# Editing a minibinder against an arthropod UBC core domain-containing protein

Target, a UBC core domain-containing protein from Arthropoda: MEGQYNLRSPAVKRLMREAQELHEATEEYFAQPLEDNLFEWHFTVRGPPESEFDGGVYHGRVILPPDYPMKPPSIILLTPNGRFETNKKICLSISGHHPESWQPSWSLRTALLAIIGFMPTHGSGAIGSLDYSPQERKQLAKKSQSWTCPNCGPIARLLKERSQEPQDVAGDKEAREQAAQIMFKDASERSTVPGTGEKTKSRSRRNQQHYRHSATPVV

Starting binder: MSERYRDMDEDELNEAIFEELLKGVAEKNPGWSEQEQRAAARETLEALRENLEEVGWDFQEFAAGATEEELRSPDGILWAMVRYIRRLRQ

Backbone model:
């Protein structure tokens, strides 16, 4: 009997409930499973306003273990963003003495809101973090608006259009409070010089990209 | 897509879906007794209905959006569920 993904699985039941909760896009996020895999979702998030990511739209993957929610999802950014390495897992709740800091009561909504809130913070040399200059990140935010996923198509269309009216999204308040509790690698676990790590980046150890914005970008 | 399910009442729908499940179980397990095949099909139907009720999805609309092939196995039903999720998005 090939029943790893049977209909009575707690993971299946949980993901069905979360799919119902997430089926409507908001102005900030949207996620849904791939067409033939309940355990791999693609998500899209809008960059926080009044940040280097303002106006940006970012797409990624959530990979769920068979024993979700007892084990955390793996989260991977795909769209170039200057904050997280693409195609690399993001460490959301790892710090201190308890590497299993995931809470089974947390949801994908909570994780998405945490990603959004974490984007403007400093990477501080953490694994998988990129410390691009503000100008580089703003340019990537503009480019992201036309980014396309092979599975999902143009990603900007996946979010609800911005409006002038406040959104009253059910469950967002609780999820934001939970997201604020999510721990990321912090500066106290980095190298000996806290400010210095901010300038060590994949292409540049400093903010040299500030003067390179005139270079011809590749789409 | 099984549009015929939209016009069925609950008993008719249960019966129709059970018959598709039974076809799939019988094809995959021809060495089982008829009673064993029916029991497995009934269990899958019960699990499907329980999942749909838990999330508040309409059984009739779910079935109408699935293919008969998908309705013949638990794996196919999971894929039909994923497709239903994707259709909820406007």

Every structure and change in binding described here is predicted, not measured.

## 1. Glutamate 50 to alanine

Problem: Which way does predicted affinity move when binder glutamate 50 becomes alanine?

Solution: Downward. Glu50 forms salt bridges with target Arg8 and Lys13, which alanine cannot do. Losing that charge pairing is the likely cause, though the mutant cannot be placed reliably on the target. The starting sequence remains the working design.

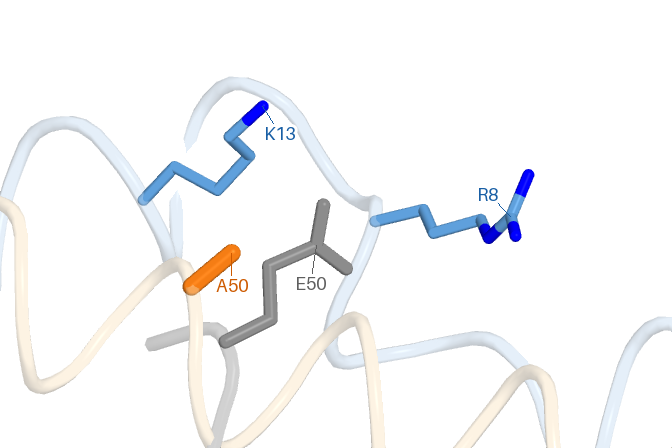
Binder glutamate 50 (gray) to alanine (orange), with target Arg8 and Lys13 (blue). Only one of the repeated predictions is pictured each time, with dashes for its possible hydrogen bonds; the text counts only contacts that most of the models share.

## 2. Valine 82 to phenylalanine

Problem: If valine 82 to phenylalanine goes into the binder, is the modelled complex more or less stable?

Solution: Less stable, so valine stays. Val82 rests against target Pro33, Glu35 and Leu38, whereas phenylalanine meets Met16 and Leu38. Binder Ile85 also loses target Pro33, suggesting that the rigid ring disturbs the local fit.

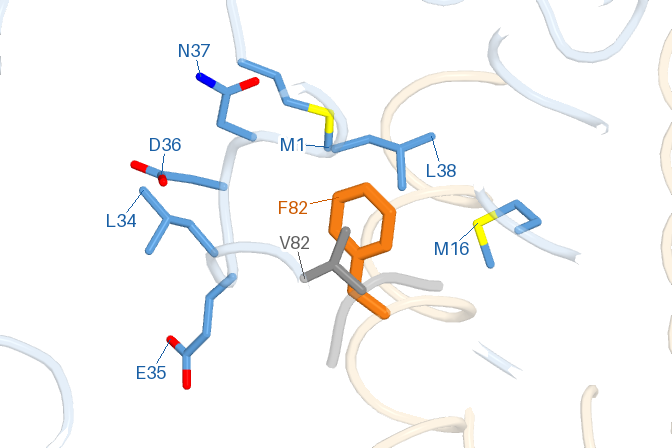
Valine 82 to phenylalanine, with target Met16, Glu35 and Leu38.

## 3. Asparagine 51 to leucine

Problem: How does the asparagine 51 to leucine mutant compare with the working design in predicted affinity?

Solution: It far outperforms it and becomes the working design. Asn51 hydrogen bonds to the backbone of target Leu7; leucine instead packs against Leu7 and Lys13. Covering their nonpolar carbons is probably worth more than the hydrogen bond. Elsewhere, binder Asp75 gains contacts with target Gly3 and Gln4.

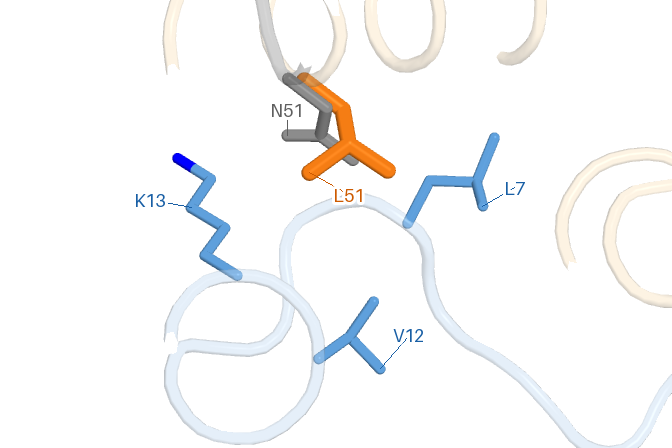
Asparagine 51 to leucine, with target Leu7, Val12 and Lys13.

## 4. Leucine 51 to glutamate, tryptophan 79 to lysine

Problem: If we change leucine 51 to glutamate and tryptophan 79 to lysine, is the binder expected to hold on any differently?

Solution: Yes, it loses much of its predicted hold, and neither edit is kept. Leu51 packs against target Leu7 and Lys13, and Trp79 against target Glu35 and Asp36. Charged replacements may spoil that packing, but the mutant's placement is uncertain and the two effects cannot be separated.

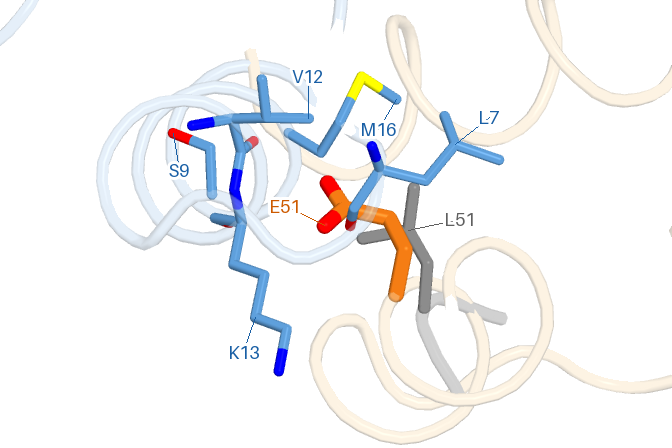
Leucine 51 to glutamate, overlaid on the earlier design's pose, with target Leu7, Val12, Lys13 and Met16.

## 5. Arginine 86 to lysine

Problem: Does arginine 86 to lysine give the binder better predicted affinity than the working design has?

Solution: No, about equal, so arginine stays. Both residues lie against target Gln32 and Glu35 and hydrogen bond to the backbone of Pro33. Lysine lacks arginine's salt bridge to Glu35, which therefore seems to add little.

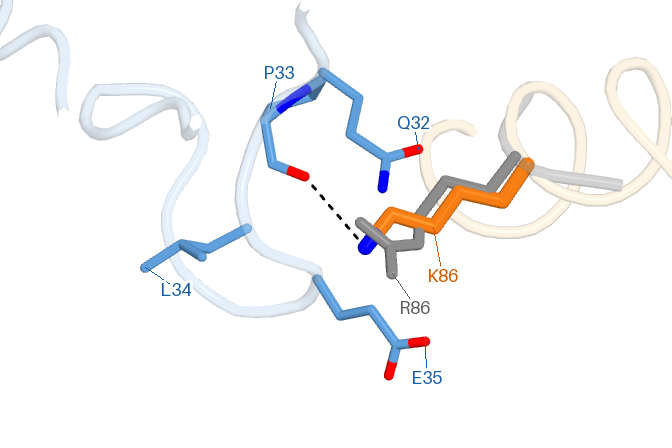
Arginine 86 to lysine, with target Gln32, Pro33 and Glu35.

## 6. Proline 74 to glutamine

Problem: Where does computed affinity move with binder proline 74 to glutamine?

Solution: Essentially nowhere, and proline is retained. Glutamine preserves the contact with target Leu7 and adds a hydrogen bond to its backbone. That bond may only repay the cost of taking polar groups out of water.

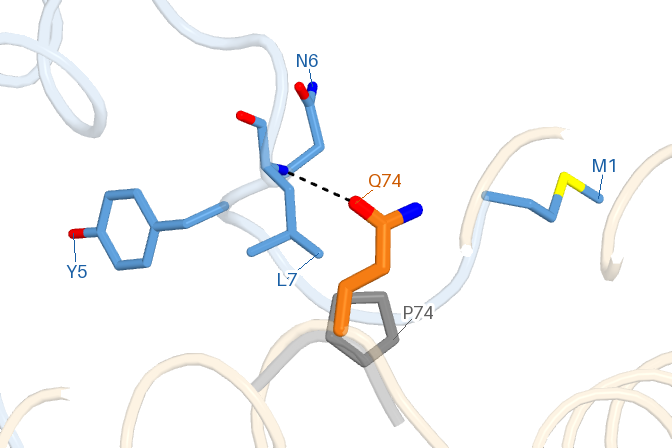
Proline 74 to glutamine, with target Tyr5, Asn6 and Leu7.

## 7. Alanine 47 to glutamate

Problem: With alanine 47 to glutamate in the binder, is the predicted complex more or less stable?

Solution: Much less stable, so the edit is dropped. Glutamate keeps alanine's contacts with target Leu7 and Arg8 and adds a salt bridge to Arg8. However, binder Pro74 loses Leu7, and binder Asp75 loses its hydrogen bonds to the backbone of target Gln4 and Tyr5. The longer side chain may displace this target loop.

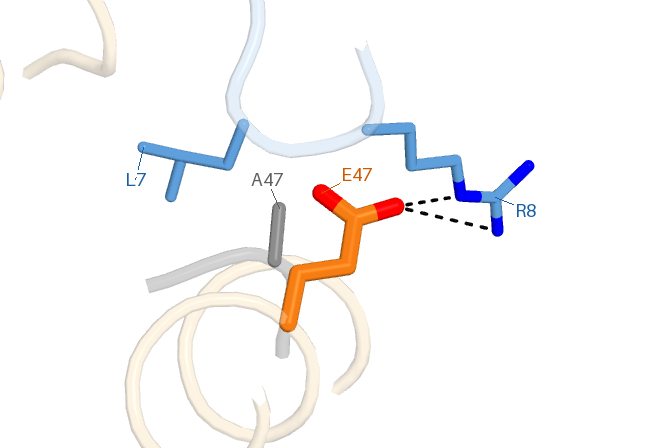
Alanine 47 to glutamate, with target Leu7 and Arg8.

## 8. Proline 74 to alanine, isoleucine 85 to phenylalanine

Problem: How does a mutant combining proline 74 to alanine and isoleucine 85 to phenylalanine compare in predicted affinity?

Solution: It falls far short of the working design and is set aside. Ala74 still touches target Leu7. Phe85 reaches beyond target Ala19 to Met16 and Gln20, while binder Trp57 loses its hydrogen bond and packing with Gln20. Crowding by the ring is plausible, but neither edit is tested alone.

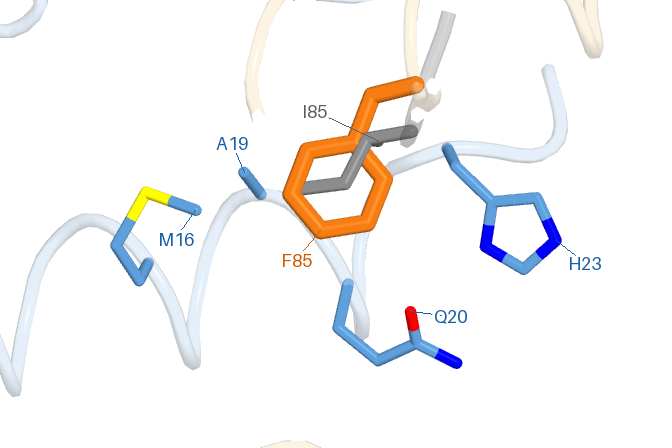
Isoleucine 85 to phenylalanine, with target Met16, Ala19 and Gln20.

## 9. Isoleucine 77 to phenylalanine, arginine 89 to leucine

Problem: If we change isoleucine 77 to phenylalanine and arginine 89 to leucine, does the binder's modelled grip change?

Solution: Yes, it loosens, and both edits are discarded. Phe77 contacts target Leu7 as isoleucine does. Leu89 gives up arginine's contacts with target Phe30 and Leu158, including a backbone hydrogen bond, for target His23 and Glu24. Either that exchange or the added bulk at 77 could be responsible.

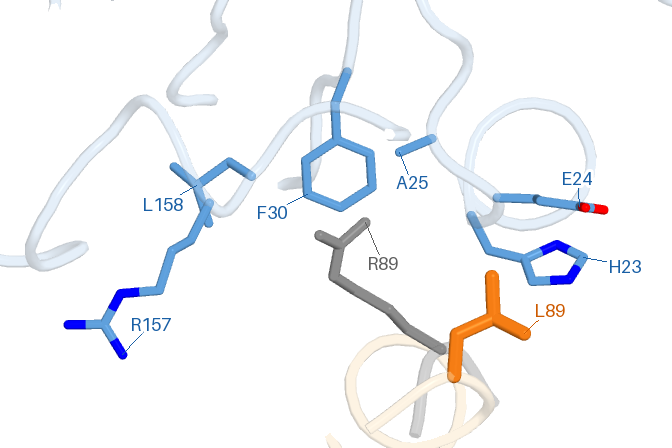
Arginine 89 to leucine, with target His23, Glu24, Phe30 and Leu158.

## 10. Alanine 47 to tryptophan

Problem: Does alanine 47 to tryptophan give the binder better predicted affinity?

Solution: No, far poorer, so alanine stays. Tryptophan still meets target Leu7 and Arg8, but binder Glu50 loses its salt bridge to Arg8. Since glutamate also fares badly here, the position appears to have room only for a small side chain.

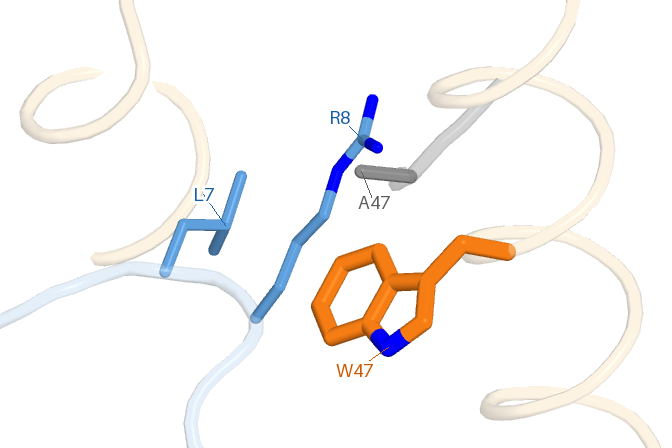
Alanine 47 to tryptophan, with target Leu7 and Arg8.

## 11. Proline 74 to leucine

Problem: In which direction does binder proline 74 to leucine send the predicted affinity?

Solution: Sharply downward, and proline remains. Leucine touches target Tyr5 as well as Leu7, but binder Ala47 loses Leu7 and binder Asp75 loses target Gly3. Glutamine is tolerated here, so leucine's branched shape is a likelier cause than the loss of proline itself.

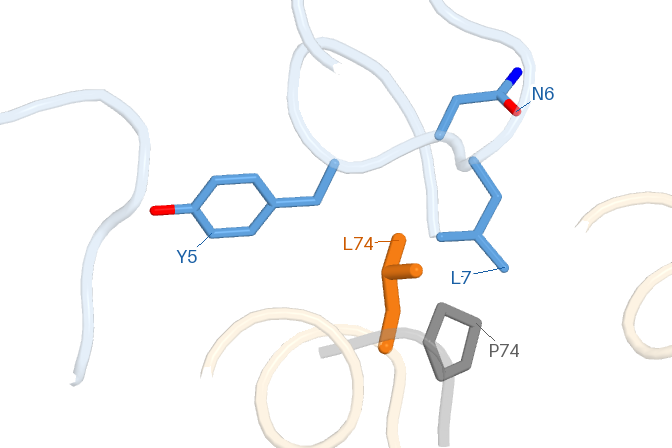
Proline 74 to leucine, with target Tyr5, Asn6 and Leu7.

## 12. Tryptophan 57 to leucine

Problem: Does tryptophan 57 to leucine, in a binder loop, make the modelled complex more or less stable?

Solution: More stable, and the edit joins the working design. Trp57 hydrogen bonds to and lies against target Gln20, which leucine only grazes. Meanwhile binder Val55 gains target Arg17 and Gln20, and binder Val82 gains target Met16. The smaller residue may let these valines settle against the target helix.

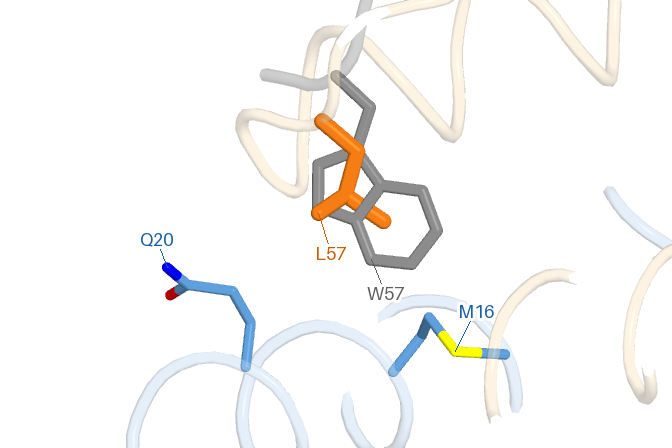
Tryptophan 57 to leucine, with target Met16 and Gln20.

## 13. Aspartate 75 to proline, tryptophan 79 to arginine

Problem: How does predicted affinity compare with the working design's after aspartate 75 to proline and tryptophan 79 to arginine?

Solution: The mutant comes out ahead, and both edits are carried forward. Pro75 trades hydrogen bonds to the backbone of target Gln4 and Tyr5 for packing against Tyr5. Position 79 shifts from target Asp36 to Glu35. Proline suits an aromatic neighbour and arginine an acidic loop, so either could contribute.

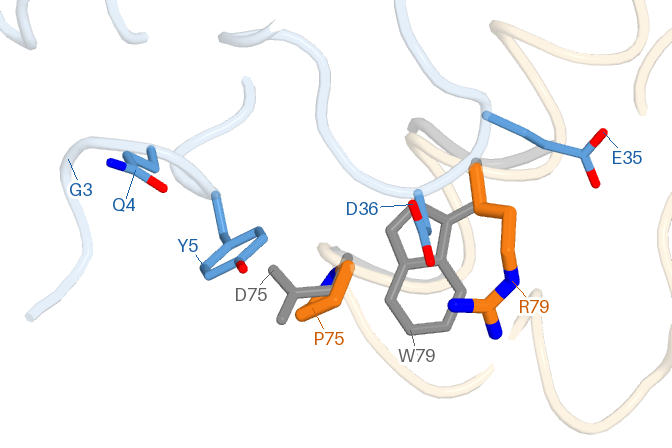
Aspartate 75 to proline and tryptophan 79 to arginine, with target Gln4, Tyr5, Glu35 and Asp36.

## 14. Isoleucine 85 to leucine

Problem: If we swap in the isoleucine 85 to leucine mutant, is the binder predicted to hold the target differently?

Solution: Yes, less firmly, so isoleucine stays. Leucine keeps target Ala19 and Gln20 but loses Met16, as does binder Val82. The two side chains are equal in size, which suggests that the position of the branch matters.

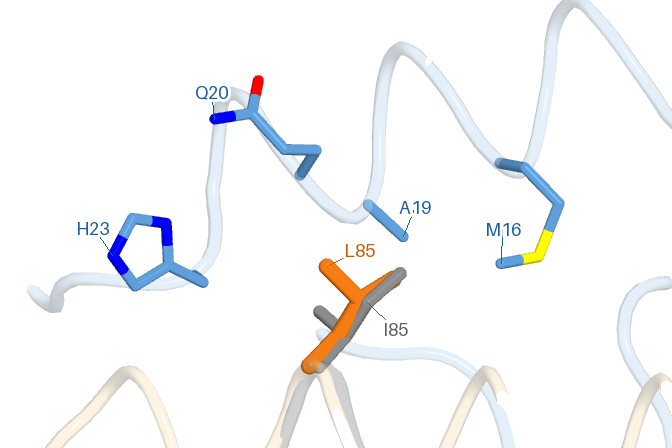
Isoleucine 85 to leucine, with target Met16, Ala19 and Gln20.

## 15. Valine 82 to methionine

Problem: Does valine 82 to methionine improve the binder's computed affinity?

Solution: No, it is about equal, and valine is kept. Methionine retains target Met16 and Pro33 and exchanges Glu35 for Asp36, Asn37 and Leu38, while binder Arg83 loses its salt bridge to Glu35. Gains and losses may cancel, with a flexible chain perhaps fitting more easily than the earlier phenylalanine.

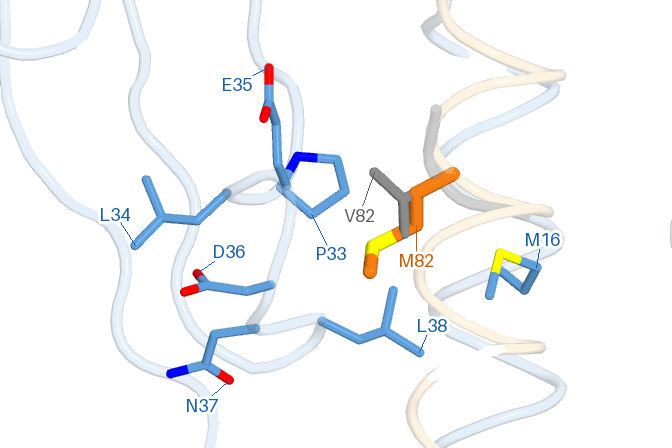
Valine 82 to methionine, with target Met16 and Pro33 through Leu38.

## 16. Arginine 86 to glutamine

Problem: Which way does predicted affinity go with binder arginine 86 to glutamine?

Solution: It stays about level, and the working design is unchanged. Arg86 rests against target Gln32, whereas glutamine only brushes Gln32, Pro33 and Glu35. Together with the lysine result, this suggests that the position contributes little.

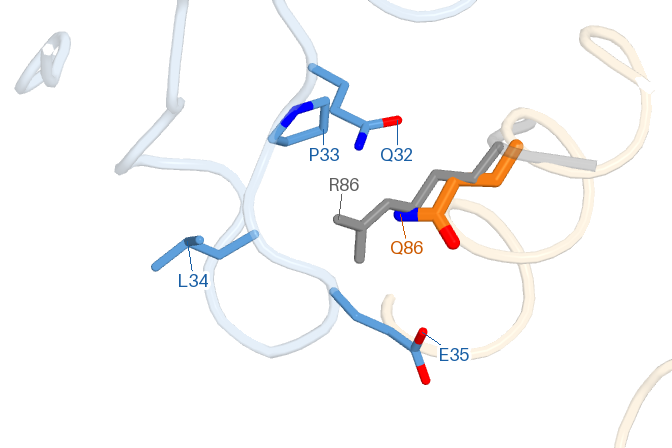
Arginine 86 to glutamine, with target Gln32, Pro33 and Glu35.

## What this target wants

The best design carries asparagine 51 to leucine, tryptophan 57 to leucine, aspartate 75 to proline and tryptophan 79 to arginine, and is predicted to bind far better than the start.

Final binder: MSERYRDMDEDELNEAIFEELLKGVAEKNPGWSEQEQRAAARETLEALRELLEEVGLDFQEFAAGATEEELRSPPGILRAMVRYIRRLRQ

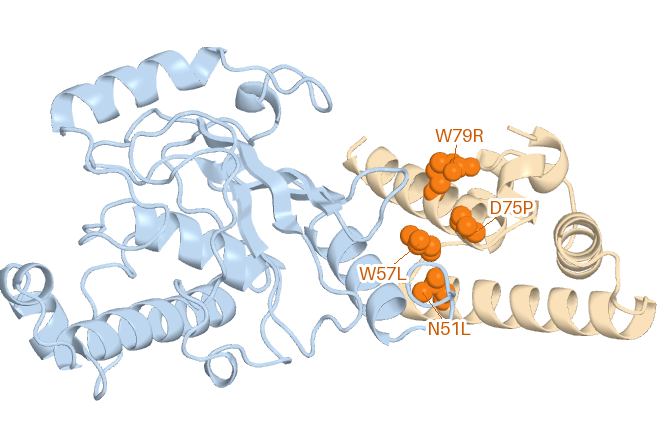
The final complex, with the target pale blue, the binder pale orange and side chains that differ from the start as orange spheres.

The predictions favor a nonpolar face built from two binder helices. On one, Leu51 meets target Lys13, and Val55 meets target Met16, Arg17 and Gln20. On the other, Pro74, Pro75, Ile77 and Leu78 gather around target Tyr5 and Leu7, while binder Met81, Val82 and Ile85 cover target Met16. Complementary charges border this face: binder glutamates 43, 46 and 50 pair with target Arg8, binder Glu54 with target Arg17, and binder Arg79 and Arg83 lie against target Glu35.

In the binder, the predictions prefer a small residue at 47, an acid at 50, leucine at 51 and 57, valine or methionine at 82 and isoleucine at 85, while 86 tolerates other long polar residues. They disfavor bulk at 47, leucine at 74 or 85, and phenylalanine at 82. An extra hydrogen bond or salt bridge does not ensure better predicted binding, especially when neighbouring contacts are lost along the way.